Side-chain substitutions in a minibinder against molybdenum cofactor guanylyltransferase

Target, molybdenum cofactor guanylyltransferase from Rhizobium rhizogenes: MPGFIADPAEVPPFLLAGGRSSRMGVNKAFVSLGGEKLLTRIATRIGQRQTIPVALNADADWPDTEGLPLVPDTIPGKLGPLAGVLTAMRYTATHHPHASHLVTVPIDSPFFPIDLVAQLAEPIEGRNDIAIATSLGRDHPVFGLWPVSIADDLESWLLADEKRRVRDFLARHLVRTVDFPTIETAIGPLDPFFNINRPDDLIDAEKWLAALERTP

Starting minibinder, 64 residues: RRRNNRRLTRYQLYFIGLFVRGLEAEGADFRSTDPATQRRNRRRLRPRFDDLDVFEAFIDQLYP

The predicted pose of the binder on its target:
Amino acid sequence: MPGFIADPAEVPPFLLAGGRSSRMGVNKAFVSLGGEKLLTRIATRIGQRQTIPVALNADADWPDTEGLPLVPDTIPGKLGPLAGVLTAMRYTATHHPHASHLVTVPIDSPFFPIDLVAQLAEPIEGRNDIAIATSLGRDHPVFGLWPVSIADDLESWLLADEKRRVRDFLARHLVRTVDFPTIETAIGPLDPFFNINRPDDLIDAEKWLAALERTP
Amino acid sequence: RRRNNRRLTRYQLYFIGLFVRGLEAEGADFRSTDPATQRRNRRRLRPRFDDLDVFEAFIDQLYP
Repeated sequence: MPGFIADPAEVPPFLLAGGRSSRMGVNKAFVSLGGEKLLTRIATRIGQRQTIPVALNADADWPDTEGLPLVPDTIPGKLGPLAGVLTAMRYTATHHPHASHLVTVPIDSPFFPIDLVAQLAEPIEGRNDIAIATSLGRDHPVFGLWPVSIADDLESWLLADEKRRVRDFLARHLVRTVDFPTIETAIGPLDPFFNINRPDDLIDAEKWLAALERTP
Repeated sequence: RRRNNRRLTRYQLYFIGLFVRGLEAEGADFRSTDPATQRRNRRRLRPRFDDLDVFEAFIDQLYP
């Protein structure tokens, strides 16, 4: 069946880095995994099947964008990941006006599926539909395919809602969930949306990376 | 006026340690007592921090 999004490779991709952990005060995007910075690894991974360059949603003073367009949030303050999504919608409307949707990924999950965008695009049936990733019974909205058309609603919601819970915004819209299986490796099943928050996560990520590189 | 007495958590020190080891692999010498080298090391480290107080707390421990 033909989908609403005819060519997933033309969906503009964004890295969400605007909500970096302020509790830690260190930029995890510069942490190395397998000898390569997380930012570089994730930018390459999301960008390799896209015809539109990856843009970085981060603070205006981000020190080294590695040639990625830097798109700081349009609403001041640290209003969570949906502020970065709004920024991506506004940027897309201006710079890629033929795109109905954009895709977001976070900077702390290096193993997401290479075909993520194609899979998220599959259930989209209209220009107002949202798609989000799930795995192991959990929603991962930061891995989302977002319609440009709902930017005004998102902006109004961000400015009005004190809690800014992602699930409350999603409840206002038609959301498609896409379930992703674990990745089988020599050391067991890997959640493709595994994220790095703590030192043990990085130790585990190195083991997963080594196992994935051995898997043909 | 007010000195930065922020204590770095174990998680912060772990990631900072990874940044230091990465920069050492690129030729940085963080044990140098040479002031020009220490200024260069400050500049190399600065982008790895997104909180100035955390950065200054680590620099104070590194170069007291």

The site on the target combined the loop residues R20, S22, M24 to N27, V31, S32, P63, N197 and R198 with the helical residues F30, P199, L202 and I203. It offered hydrophobic side chains, polar and charged groups, and loop backbone. All structures and outcomes here were computed, and no statement about binding was checked by experiment.

1. The first mutant carried Y14F and G22D, both in binder helix 1, and was predicted to bind far more tightly than the start. The starting design could not be placed reliably on the target, whereas the mutant set F14 against target P199 and L202, and its D22 hydrogen-bonded to target S32. Dropping the tyrosine hydroxyl may have suited that nonpolar patch, and replacing glycine may have steadied the helix, but neither substitution was tested alone. This mutant became the working design.

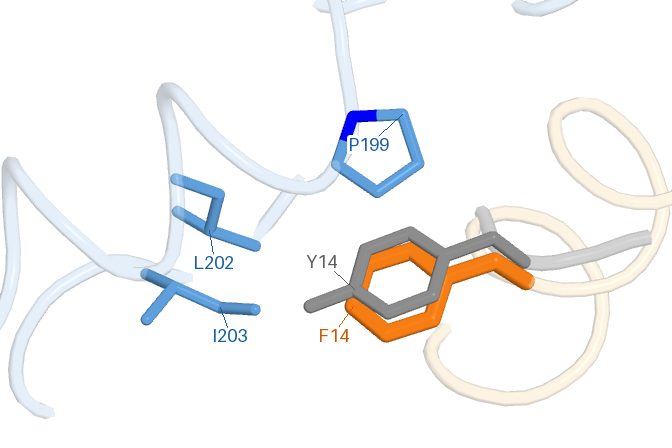
Y14F beside target P199, L202 and I203, with the old side chain gray, the new one orange and target residues blue. In every panel, a dashed line is a polar contact in that particular model; the text counts only contacts that most of the models share.

2. Y11M and Q12F, also in helix 1, were expected to reduce affinity greatly. Binder Y11 had rested on target M24, R198 and P199 and hydrogen-bonded to R198, while binder Q12 had touched target M24 and hydrogen-bonded to its backbone. The mutant had no dependable binding position. Methionine and phenylalanine are poor replacements for hydrogen-bonding side chains, which offered a likely reason, though their effects could not be separated. The working design was kept.

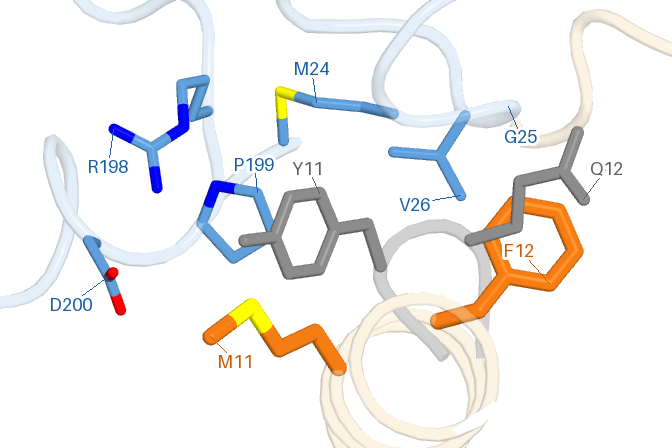
Y11M and Q12F with target M24, G25, V26, R198, P199 and D200.

3. With F15L in helix 1 and P47N in helix 2, predicted binding was sharply reduced. Binder F15 had lain among target M24, V26, V31, R198 and P199. Binder P47 had contacted target F30 and P63, with a hydrogen bond from its backbone to target N27. The mutant's placement was uncertain, perhaps because leucine filled less space, asparagine was too polar, or both. Neither substitution was retained.

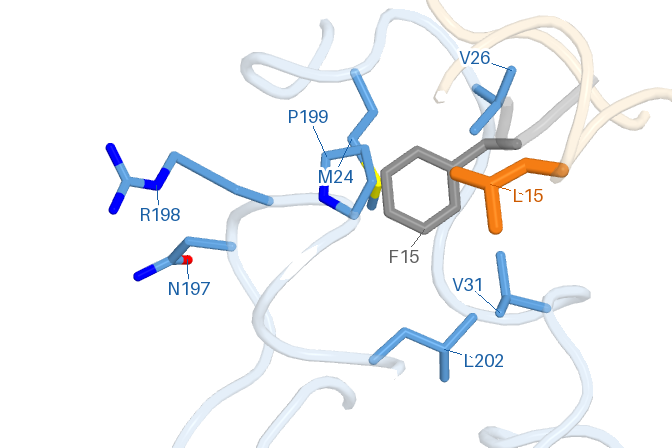
F15L among target M24, V26, V31, R198, P199 and L202.

4. F19S, in helix 1, was predicted to weaken binding severely. The binder's phenyl ring had covered target V26, F30 and V31, and without it no convincing complex emerged. Serine was probably too small and polar for this hydrophobic cluster, and F19 stayed.

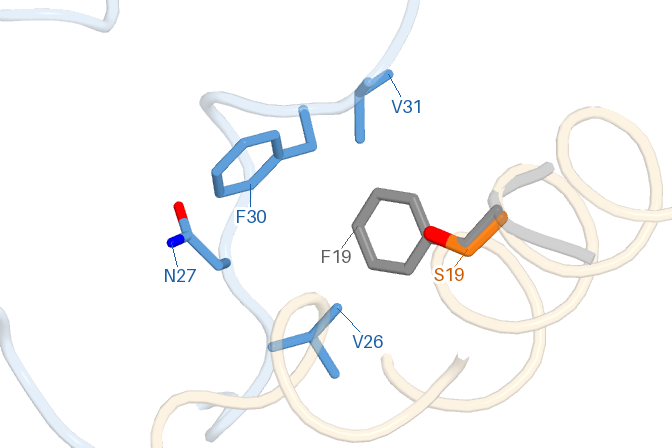
F19S facing target V26, N27, F30 and V31.

5. The single mutant F15M was predicted to bind much more weakly. It could not be positioned with confidence, and it was set aside. Binder F15 had bridged two target segments, one bearing M24, V26 and V31 and the other R198 and P199. Since methionine is also nonpolar, the result suggested that the ring's breadth and rigidity mattered in addition to its hydrophobicity.

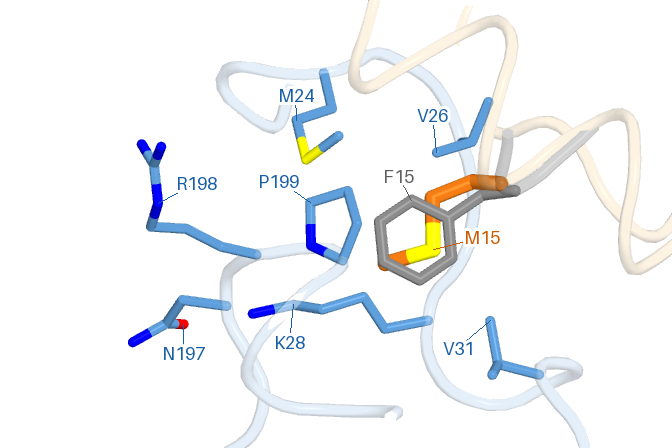
F15M with target M24, V26, V31, R198 and P199.

6. D50T, in the binder loop after helix 2, was expected to enhance affinity. D50 had touched target G25 and hydrogen-bonded to target R20 and to the backbones of G25 and V26. T50 kept the main-chain pairing with target G25, made a further hydrogen bond to that residue's backbone and leaned on target N27. The bonds to target R20 and V26 disappeared, as did the contact of binder F14 with target L202. Threonine, with both a hydroxyl and a methyl group, may have fitted the target loop more closely. It entered the working design.

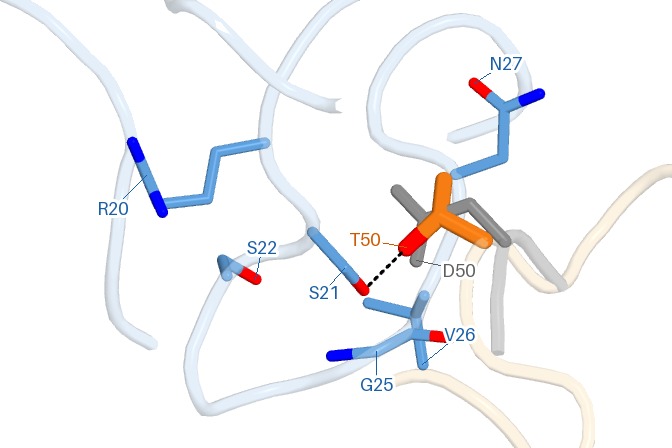
D50T alongside target R20, S22, G25, V26 and N27.

7. Predicted binding was reduced by Q12E in helix 1. The glutamine had lain against target M24 and hydrogen-bonded to its backbone, but glutamate only grazed target M24 and V26. An amide can donate a hydrogen bond to a backbone carbonyl and a carboxylate cannot, a plausible explanation given their similar size. Q12 was kept.

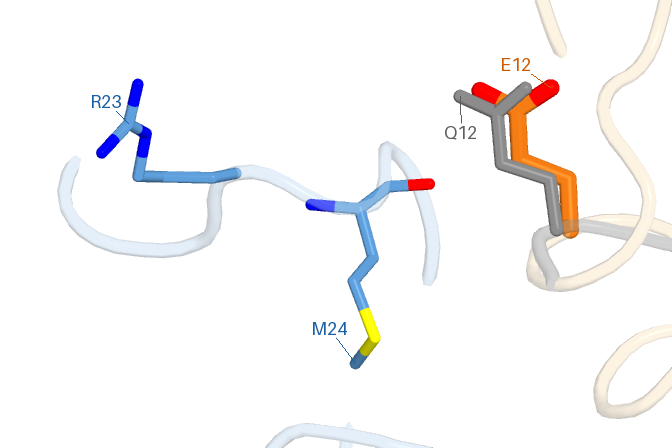
Q12E next to target R23 and M24.

8. The loop mutant with F49Q and T50L was predicted to bind far worse. Binder F49 had only brushed target G25, V26 and N27, whereas T50 had hydrogen-bonded to G25 and contacted N27. No trustworthy arrangement was found for the mutant. Leucine's extra bulk and missing hydroxyl may have disturbed the pairing of the loops, although F49Q could also have contributed. Both were discarded.

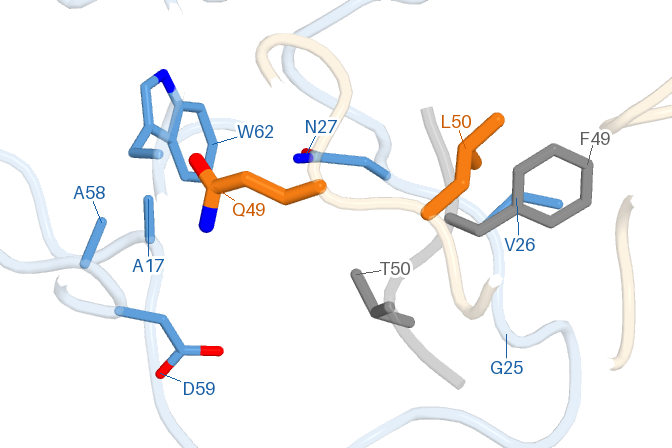
F49Q and T50L laid onto the earlier design's pose, near target G25, V26, N27, D59 and W62.

9. Y11D in helix 1 and D53E in helix 3 were together predicted to strengthen binding. Like the tyrosine before it, binder D11 touched target M24 and P199, but it formed a salt bridge with target R198 where the ring had simply rested against it. Binder position 53 had no persistent target contact before or after. The charge pair was therefore the likelier cause, though it was not isolated. Both substitutions were carried forward.

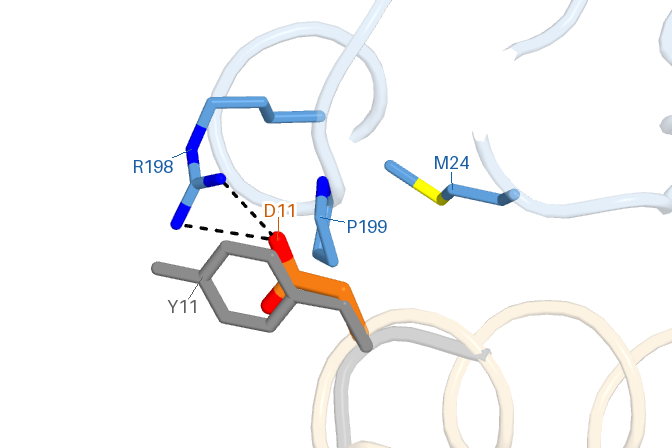
Y11D with target M24, R198 and P199.

10. Combining D11Y with P47D was expected to reduce affinity substantially. Binder Y11 contacted target R198 and P199, but traded the salt bridge for a hydrogen bond and no longer reached target M24. Binder D47 kept target P63 while losing F30 and the hydrogen bond to N27. Elsewhere, binder I16 and F49 gained contact with target V26, and F15 lost target L202. The decline exceeded the previous mutant's gain, suggesting that P47D carried a cost of its own. The working design did not change.

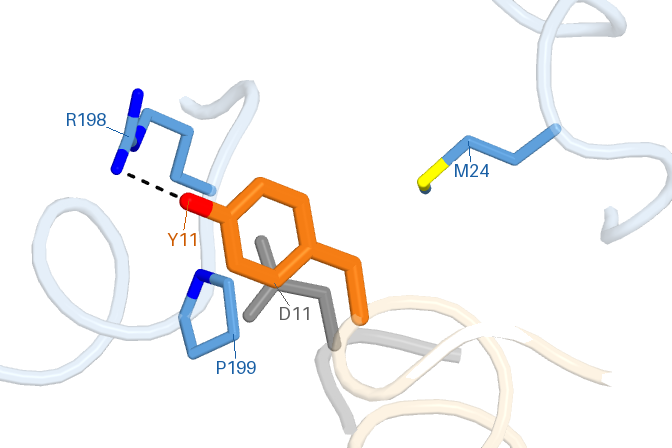
D11Y with target M24, R198 and P199.

11. F19G with F49H left predicted binding greatly reduced. The binder had no well-defined place on the target, and the pair was dropped. Glycine removed the side chain that had covered target V26, F30 and V31, and it also tends to destabilize helices. Because binder F49 had made only glancing contact, F19G was the more probable cause, in keeping with F19S.

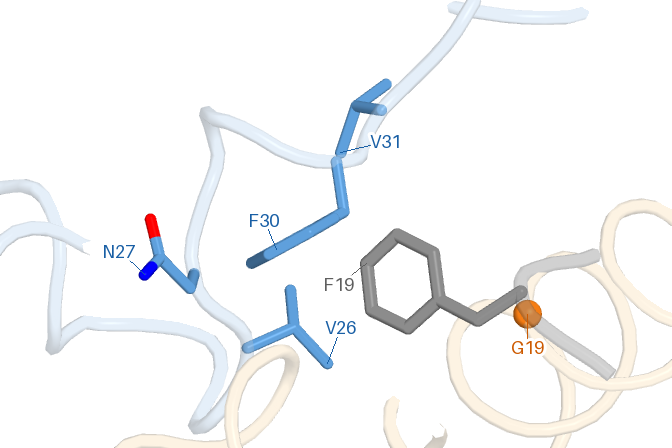
F19G opposite target V26, N27, F30 and V31.

12. The mutant bearing F19L and the loop substitution D51K was predicted to bind more weakly. Binder L19 still met target F30 and V31 but not V26, and binder P47 lost target F30. K51 preserved the contact and main-chain hydrogen bond that D51 had made with target G25. Leucine seemed to cover the cluster incompletely, although an effect of the charge reversal could not be excluded. Neither was adopted.

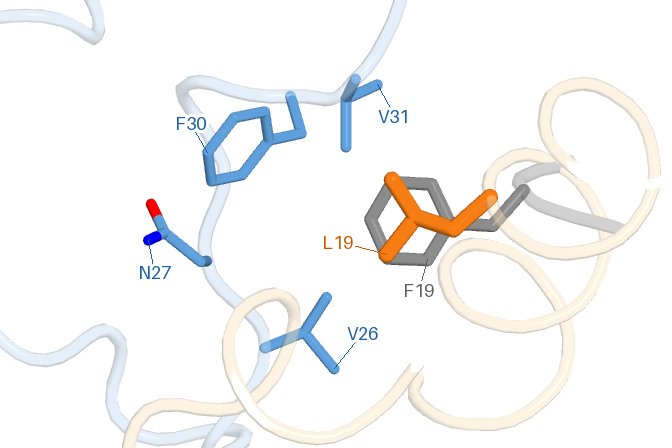
F19L near target V26, N27, F30 and V31.

13. F19M and the binder loop substitution R31E were predicted to weaken binding. Methionine retained the contacts with target V26, F30 and V31, and binder position 31 had no lasting contact in either form. Target V26 gained binder I16 as a neighbor and lost F15. These shifts did not clearly explain the result, though it fitted a preference for a ring at binder position 19. The working design stood.

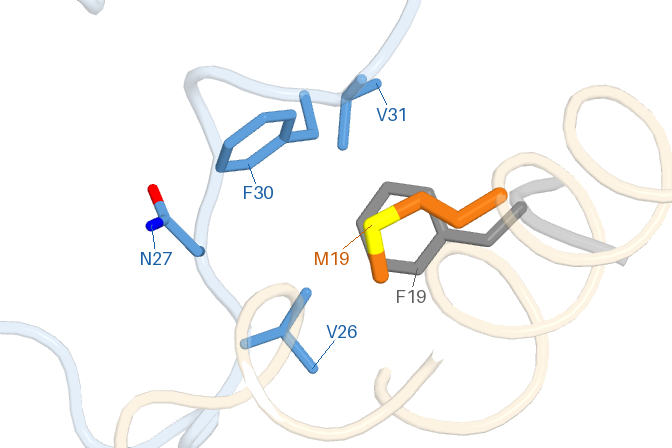
F19M beside target V26, N27, F30 and V31.

14. For F15A, predicted binding was drastically reduced. In the working design, F15 touched target M24, V26, V31, R198, P199 and L202, while the alanine mutant yielded no reliable complex. A methyl group presumably left that space unfilled, so the phenylalanine remained.

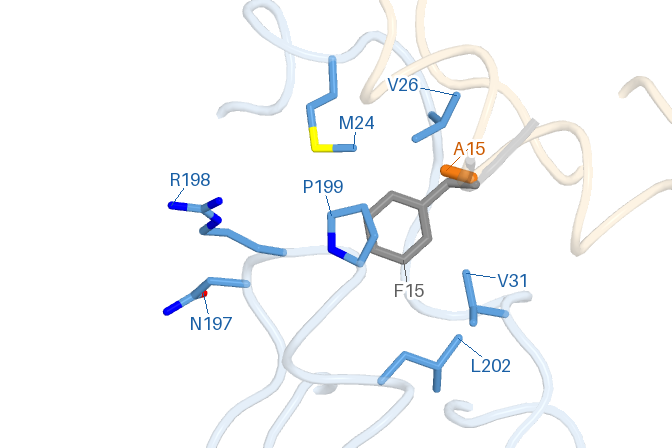
F15A among target M24, V26, V31, R198, P199 and L202.

15. V54H, in helix 3, was predicted to bind much worse. Valine had only skimmed target M24 and G25. Histidine settled against target G25, while binder D51 lost both its contact and its main-chain hydrogen bond with that residue. The larger side chain appeared to have gained its contact by displacing the binder loop, and it was not kept.

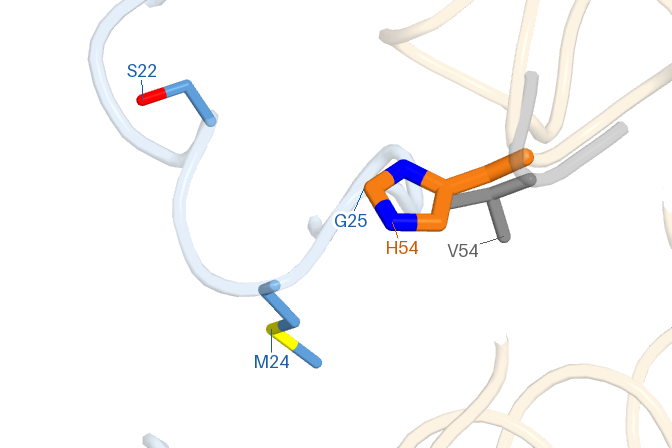
V54H near target S22, M24 and G25.

The best design overall was mutant 9, which carried Y11D, Y14F, G22D, D50T and D53E. Its interface was modelled with confidence, and it was predicted to bind far more tightly than the start.

Final sequence: RRRNNRRLTRDQLFFIGLFVRDLEAEGADFRSTDPATQRRNRRRLRPRFTDLEVFEAFIDQLYP

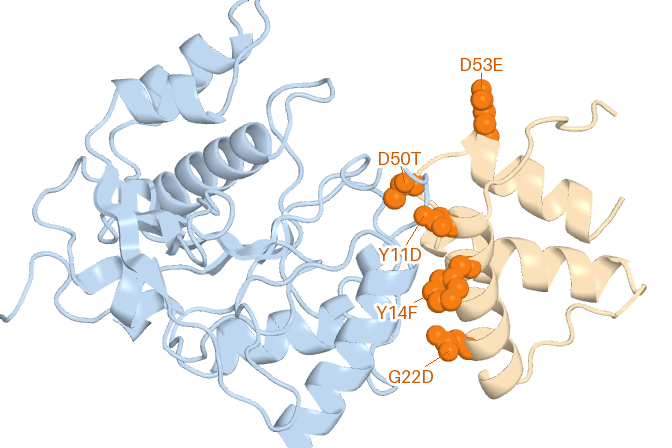
The final complex, with the target pale blue, the binder pale orange and side chains that differ from the start as orange spheres.

For this target, the predictions favored phenylalanine at binder positions 15 and 19, the first bridging the target's M24 and P199 segments and the second covering its V26, F30 and V31. Around them, they favored an amide at position 12 for the target M24 backbone and, on evidence from paired substitutions, aspartate at 11 for target R198, phenylalanine at 14 for target P199 and aspartate at 22 for target S32. A second binder segment held the target loop: P47 and R48 lay against target F30 and hydrogen-bonded through their backbones to N27, while T50 and D51 paired with the backbone of target G25, with small, hydroxyl-bearing threonine preferred at 50. The predictions disfavored smaller or more flexible side chains at 15 and 19, a carboxylate at 12, a bulky histidine at 54 and, less certainly, polar replacements for P47.